# Minibinder interface with bis(5'-adenosyl)-triphosphatase

Target, bis(5'-adenosyl)-triphosphatase: MAAEQALRGVLQFGSHVIPRAQVFLLTPLSFAFTNRKPILPGHVLVATRRPVERFQDLSTEEVGDLFHCAHRVAPVISRIFGGTSLTISVQDGPDAGQTVKQVHVHIIPRRPGDFQRNDDIYHELEEHDSGVGSSEEGKFRSHKEMTDEAARLAVYFPDPH

Starting binder: MTLEEVMALWDETERYFMEAARKELAKHPELSEEQKQRILQKIKDEFKIRKDTARKNYNGSSY

Here is the predicted structure of the unmutated complex.
């Protein structure tokens, strides 16, 4: 009981421990956090708390909580970052481009003209999840940038933990 | 980040949570030292599980 309460603050994403300061919404089974390599401004992630690799292995309660969390996050992201549409996607399995081995939902605000073709974003998502590639150095945000964005977003979610 | 760097952050996180837990438990004189040690051991055991998972899942990916 006391151990379980202390461990609620320990957030794992694949192999990474996620600093609490980068998290702007916690739910019973999920968390929403800022992105180190946003494809577009406002690109955030919502992940299950349990490090489950595949979508089919989530419990019914985890699926519900994950998408309830995403549903709460999405309109805030649109408003703050000026999105007119959203790309909301899950890459399940390596052949769909999953490289972080934990179920997560991308929430990406979209605007007219952000890409030449609307579906070009899926190429960017494939590169986003890759730790190997030419763009690693120039696209990473600092811890301070990620923390500042999370603090800004957290204002819109009463009682964030 | 390299695996070594990822695991160092896990180790740092574990030290932080263990210290916070010790400070919180010190506020509870009604708990025996044995009860406090069992709570701390559960936290330590959970960190071992999470670190083992992190090593298994490491592939150089970024978020």
């Amino acid at each position: 009981m006391a151990a379980e309460q202390a461990l609620r603050g320990v957030l794992q994403f694949g192999s990474h421990v996620i600093p609490r300061a980068q998290v702007f919404l916690l739910t019973p089974l999920s968390f929403a956090f800022t992105n180190r390599k946003p494809i577009l401004p406002g690109h955030v992630l919502v992940a299950t708390r349990r490090p489950v690799e595949r979508f089919q292995d989530l419990s019914t309660e985890e699926v519900g909580d994950l998408f309830h969390c995403a549903h709460r996050v999405a309109p805030v992201i649109s408003r703050i970052f000026g999105g007119t549409s959203l790309t909301i996607s899950v890459q399940d399995g390596p052949d769909a481009g999953q490289t972080v081995k934990q179920v997560h939902v991308h929430i990406i605000p979209r605007r007219p003209g952000d890409f030449q073709r609307n579906d070009d974003i899926y190429h960017e998502l494939e590169e986003h999840d890759s730790g190997v590639g030419s763009s690693e150095e120039g696209k990473f945000r600092s811890h301070k940038e990620m923390t500042d964005e999370a603090a800004r977003l957290a204002v819109y979610f009463p009682d964030p933990h | 980040m390299t695996l070594e760097e990822v695991m160092a952050l896990w180790d740092e996180t574990e030290r932080y949570f263990m210290e916070a837990a010790r400070k919180e438990l010190a506020k509870h004189p009604e708990l025996s030292e044995e009860q406090k040690q069992r709570i701390l051991q559960k936290i330590k055991d959970e960190f071992k599980i999470r670190k083992d998972t992190a090593r298994k899942n490491y592939n150089g990916s970024s978020y």

All structures and binding changes here are computed, and none has been checked by measurement.

## The binder's C-terminal tail

Y63L gives a large predicted loss. In the starting design, the binder's terminal tyrosine nestles among target F13, H16, I18, F33, R36 and M146 and hydrogen-bonds to target Q22. The leucine mutant has no reliable pose, perhaps because a small aliphatic group cannot stand in for the ring.

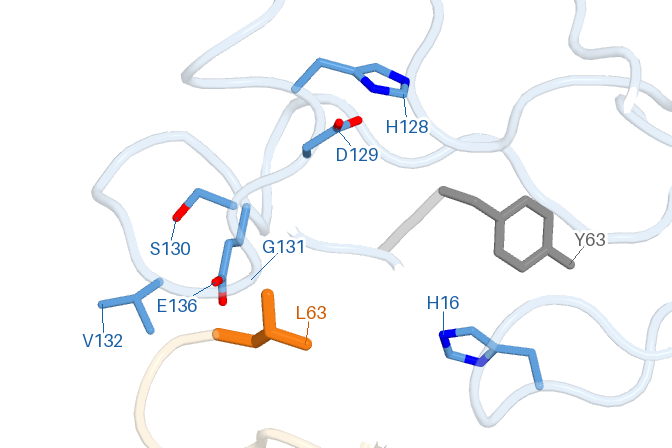
Y63L overlaid on the earlier pose near target H16, H128 and D129, with the old side chain gray, the new one orange and target residues blue. Dashes in these pictures mark polar contacts in a single prediction; the description keeps to bonds found in a majority of the models.

With F47R, N59Q and Y63L together, predicted binding is weaker. Binder F47 ordinarily lies against target L7 and V10, an awkward place for a charge, and binder N59 hydrogen-bonds to the backbone of target T99. The mutant's placement is uncertain, leaving unexplained why it suffers less than Y63L alone.

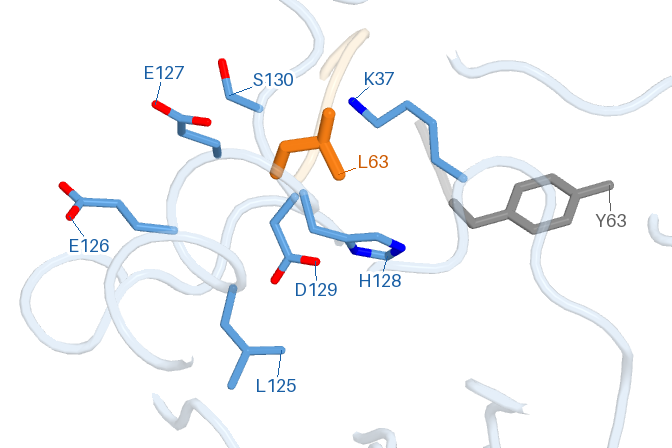
Y63L overlaid on the earlier pose near target K37, H128 and D129.

The combination R50K, N59G and Y63W also comes out behind in the prediction. It alters side chains that hydrogen-bond to the backbones of target V10 and T99, and enlarges the terminal ring. No dependable pose emerges, and the loss cannot be assigned to tryptophan alone.

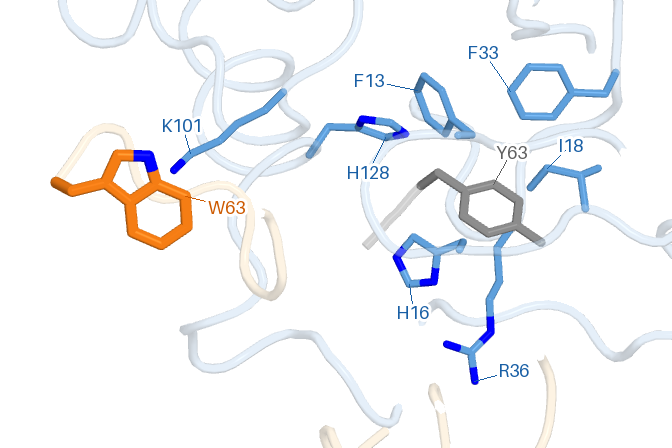
Y63W overlaid on the earlier pose near target F13, H16 and F33.

## The helices and the terminal pocket

L9E, W10L and E46I are together expected to reduce affinity greatly. Binder L9 only grazes target V17, and binder E46 rests on target L7. Binder W10 spans target V10, Q12, H16 and V17 and hydrogen-bonds to the backbone of target S15. Leucine lacks that breadth and that donor, a plausible cause, though the mutant's pose is unresolved.

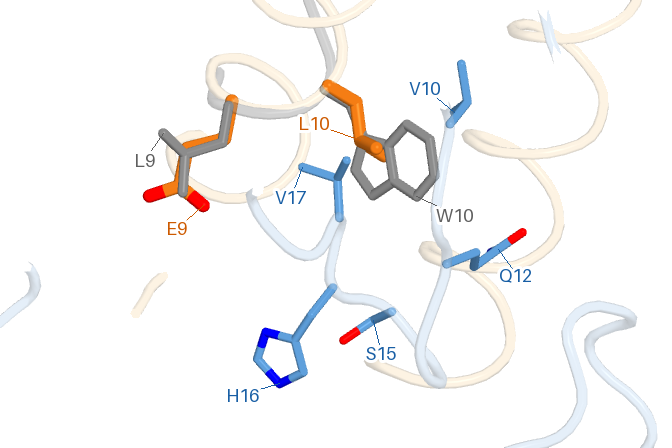
W10L and L9E overlaid on the earlier pose near target V10, S15 and V17.

Computed binding goes down sharply with I39W and Y63E. The first adds bulk where the binder meets target A2 and A3; the second offers a carboxylate to the largely hydrophobic pocket around the tyrosine. Either could hurt, and no trustworthy pose separates them.

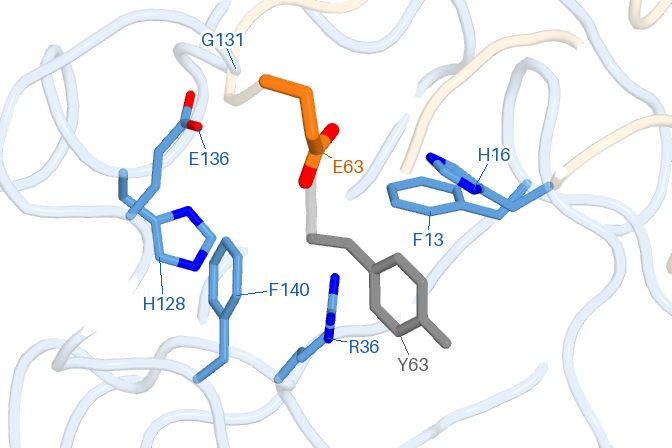
Y63E overlaid on the earlier pose near target F13, H16 and R36.

L9Q yields a predicted gain and becomes the running best. Glutamine, like leucine, only brushes target V17, while the binder's tail gives up packing on target F140 and a backbone hydrogen bond to target H128. A polar group may suit this peripheral position, but the contacts do not explain the gain.

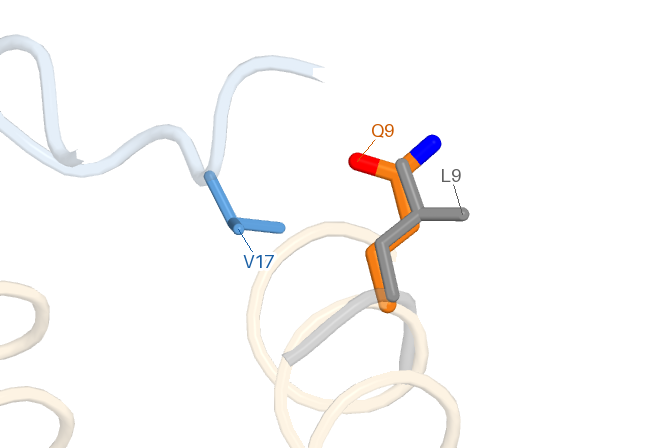
L9Q beside target V17.

## The target's N-terminal helix

F17I with I43F is expected to enhance affinity, and both join the running best. Binder position 17 moves from target G9 and V10 to A6, L7 and V10. Binder position 43, formerly against target A3 alone, now also covers E4 and L7, and binder E24 gains a hydrogen bond to the backbone of target A2. Relocating the ring seems to fit the two binder helices more closely around the target helix, though neither replacement is tested alone.

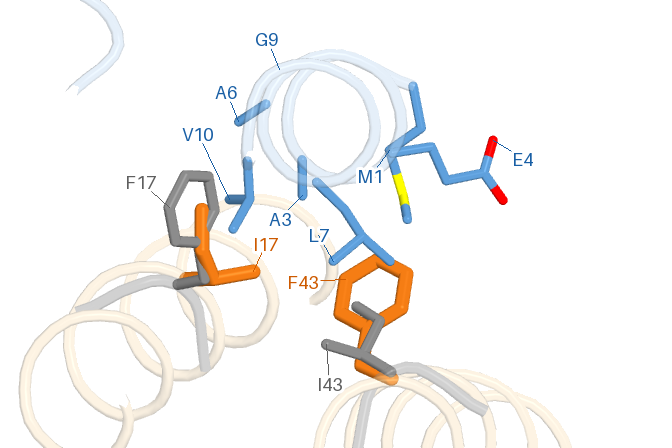
F17I and I43F around target A3, E4, A6, L7 and V10.

For A21Y, predicted binding is much weaker. The alanine scarcely reaches target A3, whereas tyrosine packs on target A3 and A6 and hydrogen-bonds to the backbones of A3 and L7. However, binder I17 loses target A6 and L7, and binder E24 loses target M1. The large ring appears to make its contacts at its neighbors' expense.

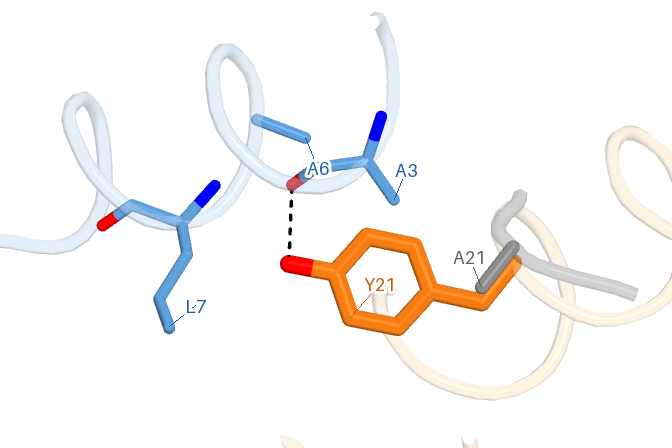
A21Y beside target A3, A6 and L7.

## The target loop from V10 to V17, and the tail

W10R plus T53I produces a large predicted loss. Binder W10 covers target Q12, H16 and V17, and binder T53 sits against target Q12 and P51. The mutant cannot be placed reliably; trading the broad indole for a flexible, charged chain is a likely contributor.

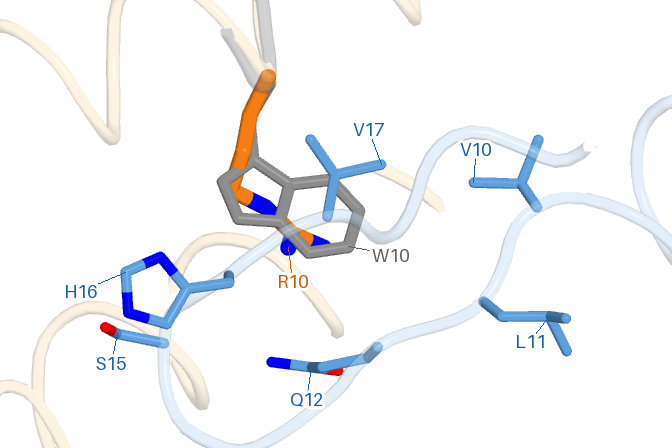
W10R overlaid on the earlier pose near target Q12, H16 and V17.

V6I, W10R and R50H together come out far behind in the prediction. Binder R10 keeps the hydrogen bond to the backbone of target S15 and adds one to Q12, but no longer packs on H16. Binder I6 has only faint contact with target S15, where valine packed, and binder H50 bonds to target Q12 instead of the V10 backbone. The whole binder shifts, and its I17 leaves target A6 and L7, suggesting that the tryptophan helps hold it in register.

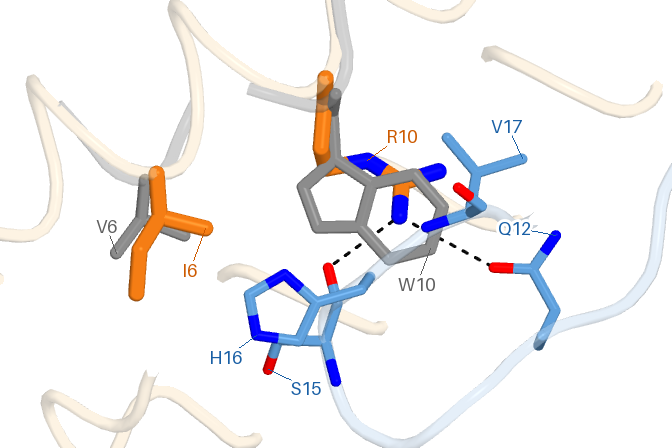
W10R and V6I near target Q12, S15, H16 and V17, with the old binder overlaid on the new pose.

Computed binding goes up with R50H and S62E, and both enter the running best. Binder H50 again trades arginine's bond to the target V10 backbone for one to Q12. Binder S62 made only glancing contacts, while glutamate forms a salt bridge with target R36, packs on F140 and makes a backbone hydrogen bond with D129. The charge pairing may outweigh binder E24's lost bonds to the target helix, although neither replacement is isolated. Histidine evidently can be accommodated, so it is unlikely to explain the previous loss by itself.

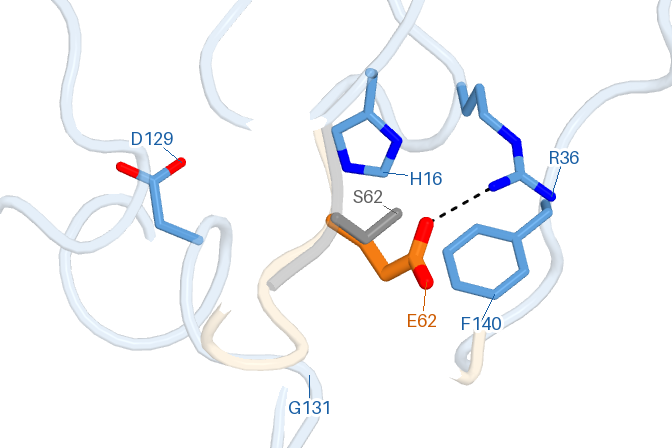
S62E near target R36, D129 and F140.

Y63R is expected to reduce affinity substantially. In the running best, the tyrosine's pocket also includes target N35 and L45. The arginine mutant has no settled pose; its charge probably suits neither the hydrophobic lining nor nearby target R36.

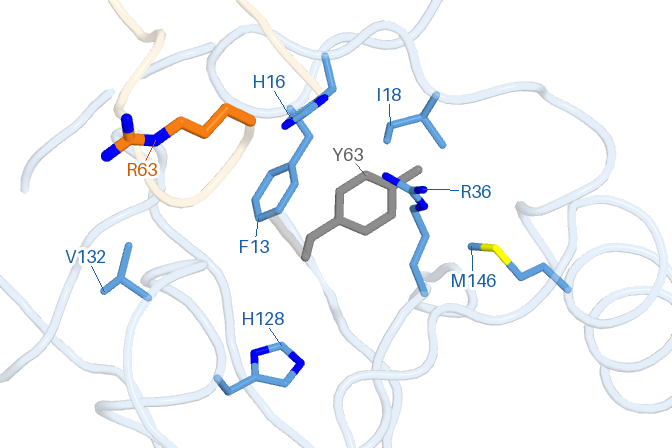
Y63R overlaid on the earlier pose near target F13, I18, R36 and M146.

## The helical face and the tail's pocket

The mutant carrying H28N, R38K and F47M comes out ahead in the prediction and becomes the running best. Binder positions 28 and 38 make no lasting target contact before or after. Binder M47 keeps phenylalanine's packing on target L7 but releases V10, and binder E24 regains hydrogen bonds to the backbones of target A2 and A3. Flexible methionine may let the helices settle, but its share of the gain is unknown.

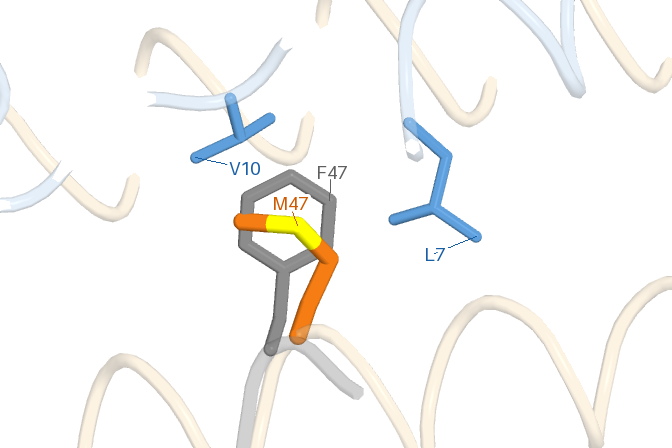
F47M beside target L7 and V10.

W10M and E62Y bring a large predicted loss. Methionine cannot supply the indole's hydrogen bond to the backbone of target S15, and tyrosine cannot form glutamate's salt bridge with target R36. With the pose uncertain, either or both may be responsible.

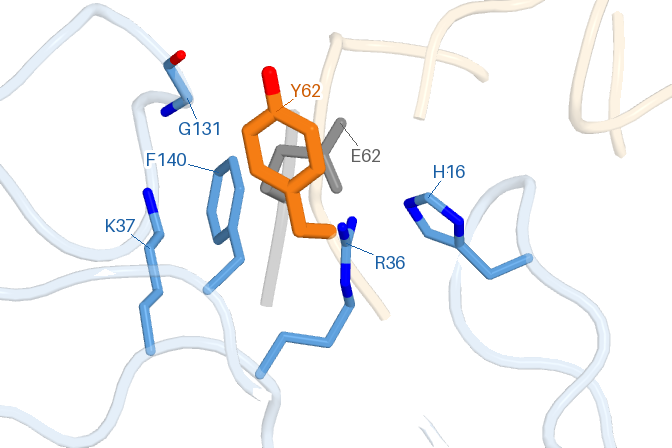
E62Y overlaid on the earlier pose near target R36 and F140.

Y63F leaves predicted binding about the same, so the running best keeps tyrosine. Phenylalanine still packs on target F13, H16, I18, F33, N35 and L45. It loses packing on target R36 and M146, but keeps the backbone bond to R36 and adds one to K37; elsewhere, binder E46's salt bridge with target R8 lapses. The ring seems to matter more than the hydroxyl.

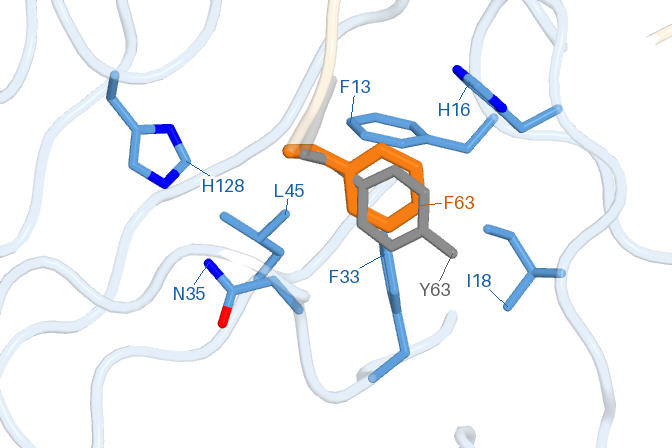
Y63F among target F13, H16, I18, F33 and L45.

With A21P and S61A, computed binding goes down steeply. Binder A61 preserves serine's packing on target T99 and V100 and its backbone bond to H16. Binder P21 presses on target A3, which alanine only skimmed, and binder E24 loses its bonds to target A2 and A3. Proline distorting the first helix is the likelier cause, though it is not tested alone.

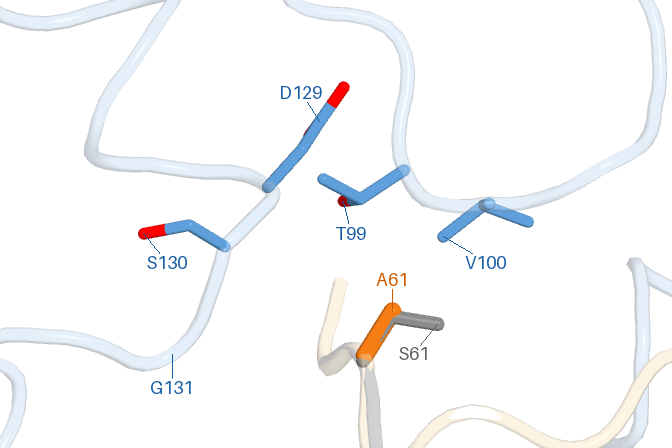
S61A near target T99 and V100.

## What the target favors

The best design overall carries L9Q, F17I, H28N, R38K, I43F, F47M, R50H and S62E, and its predicted binding is far stronger than that of the starting binder.

Its sequence: MTLEEVMAQWDETERYIMEAARKELAKNPELSEEQKQKILQKFKDEMKIHKDTARKNYNGSEY

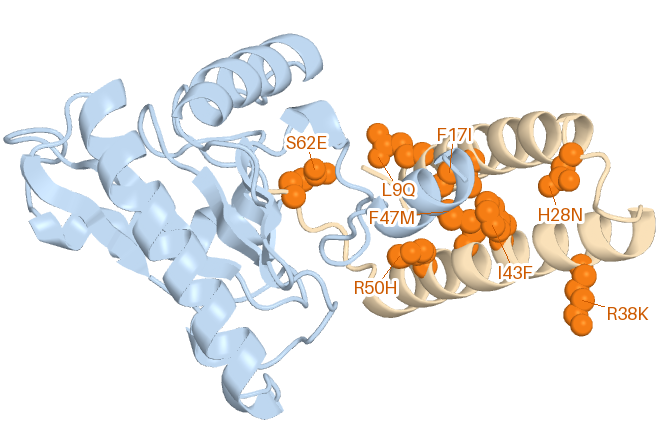
The whole final complex, with the target pale blue, the binder pale orange and side chains that differ from the start as orange spheres.

The predictions favor tyrosine or phenylalanine at binder position 63, filling the pocket around target F13, I18 and F33, with glutamate at binder position 62 to meet target R36. They favor tryptophan at binder position 10, lying across the target loop; every mutant lacking it fares much worse, though each has other replacements too. Histidine at binder position 50 serves as a partner for target Q12.

Around the target's N-terminal helix, the preferred arrangement is hydrophobic I17, F43 and M47 on the binder, all meeting target L7, with small A21 leaving room for binder E24 to reach the target backbone. Peripheral binder position 9 does better with glutamine than leucine. The predictions argue against leucine or a charge at binder position 63, against removing the indole at 10, and against a bulky ring or, probably, proline at 21.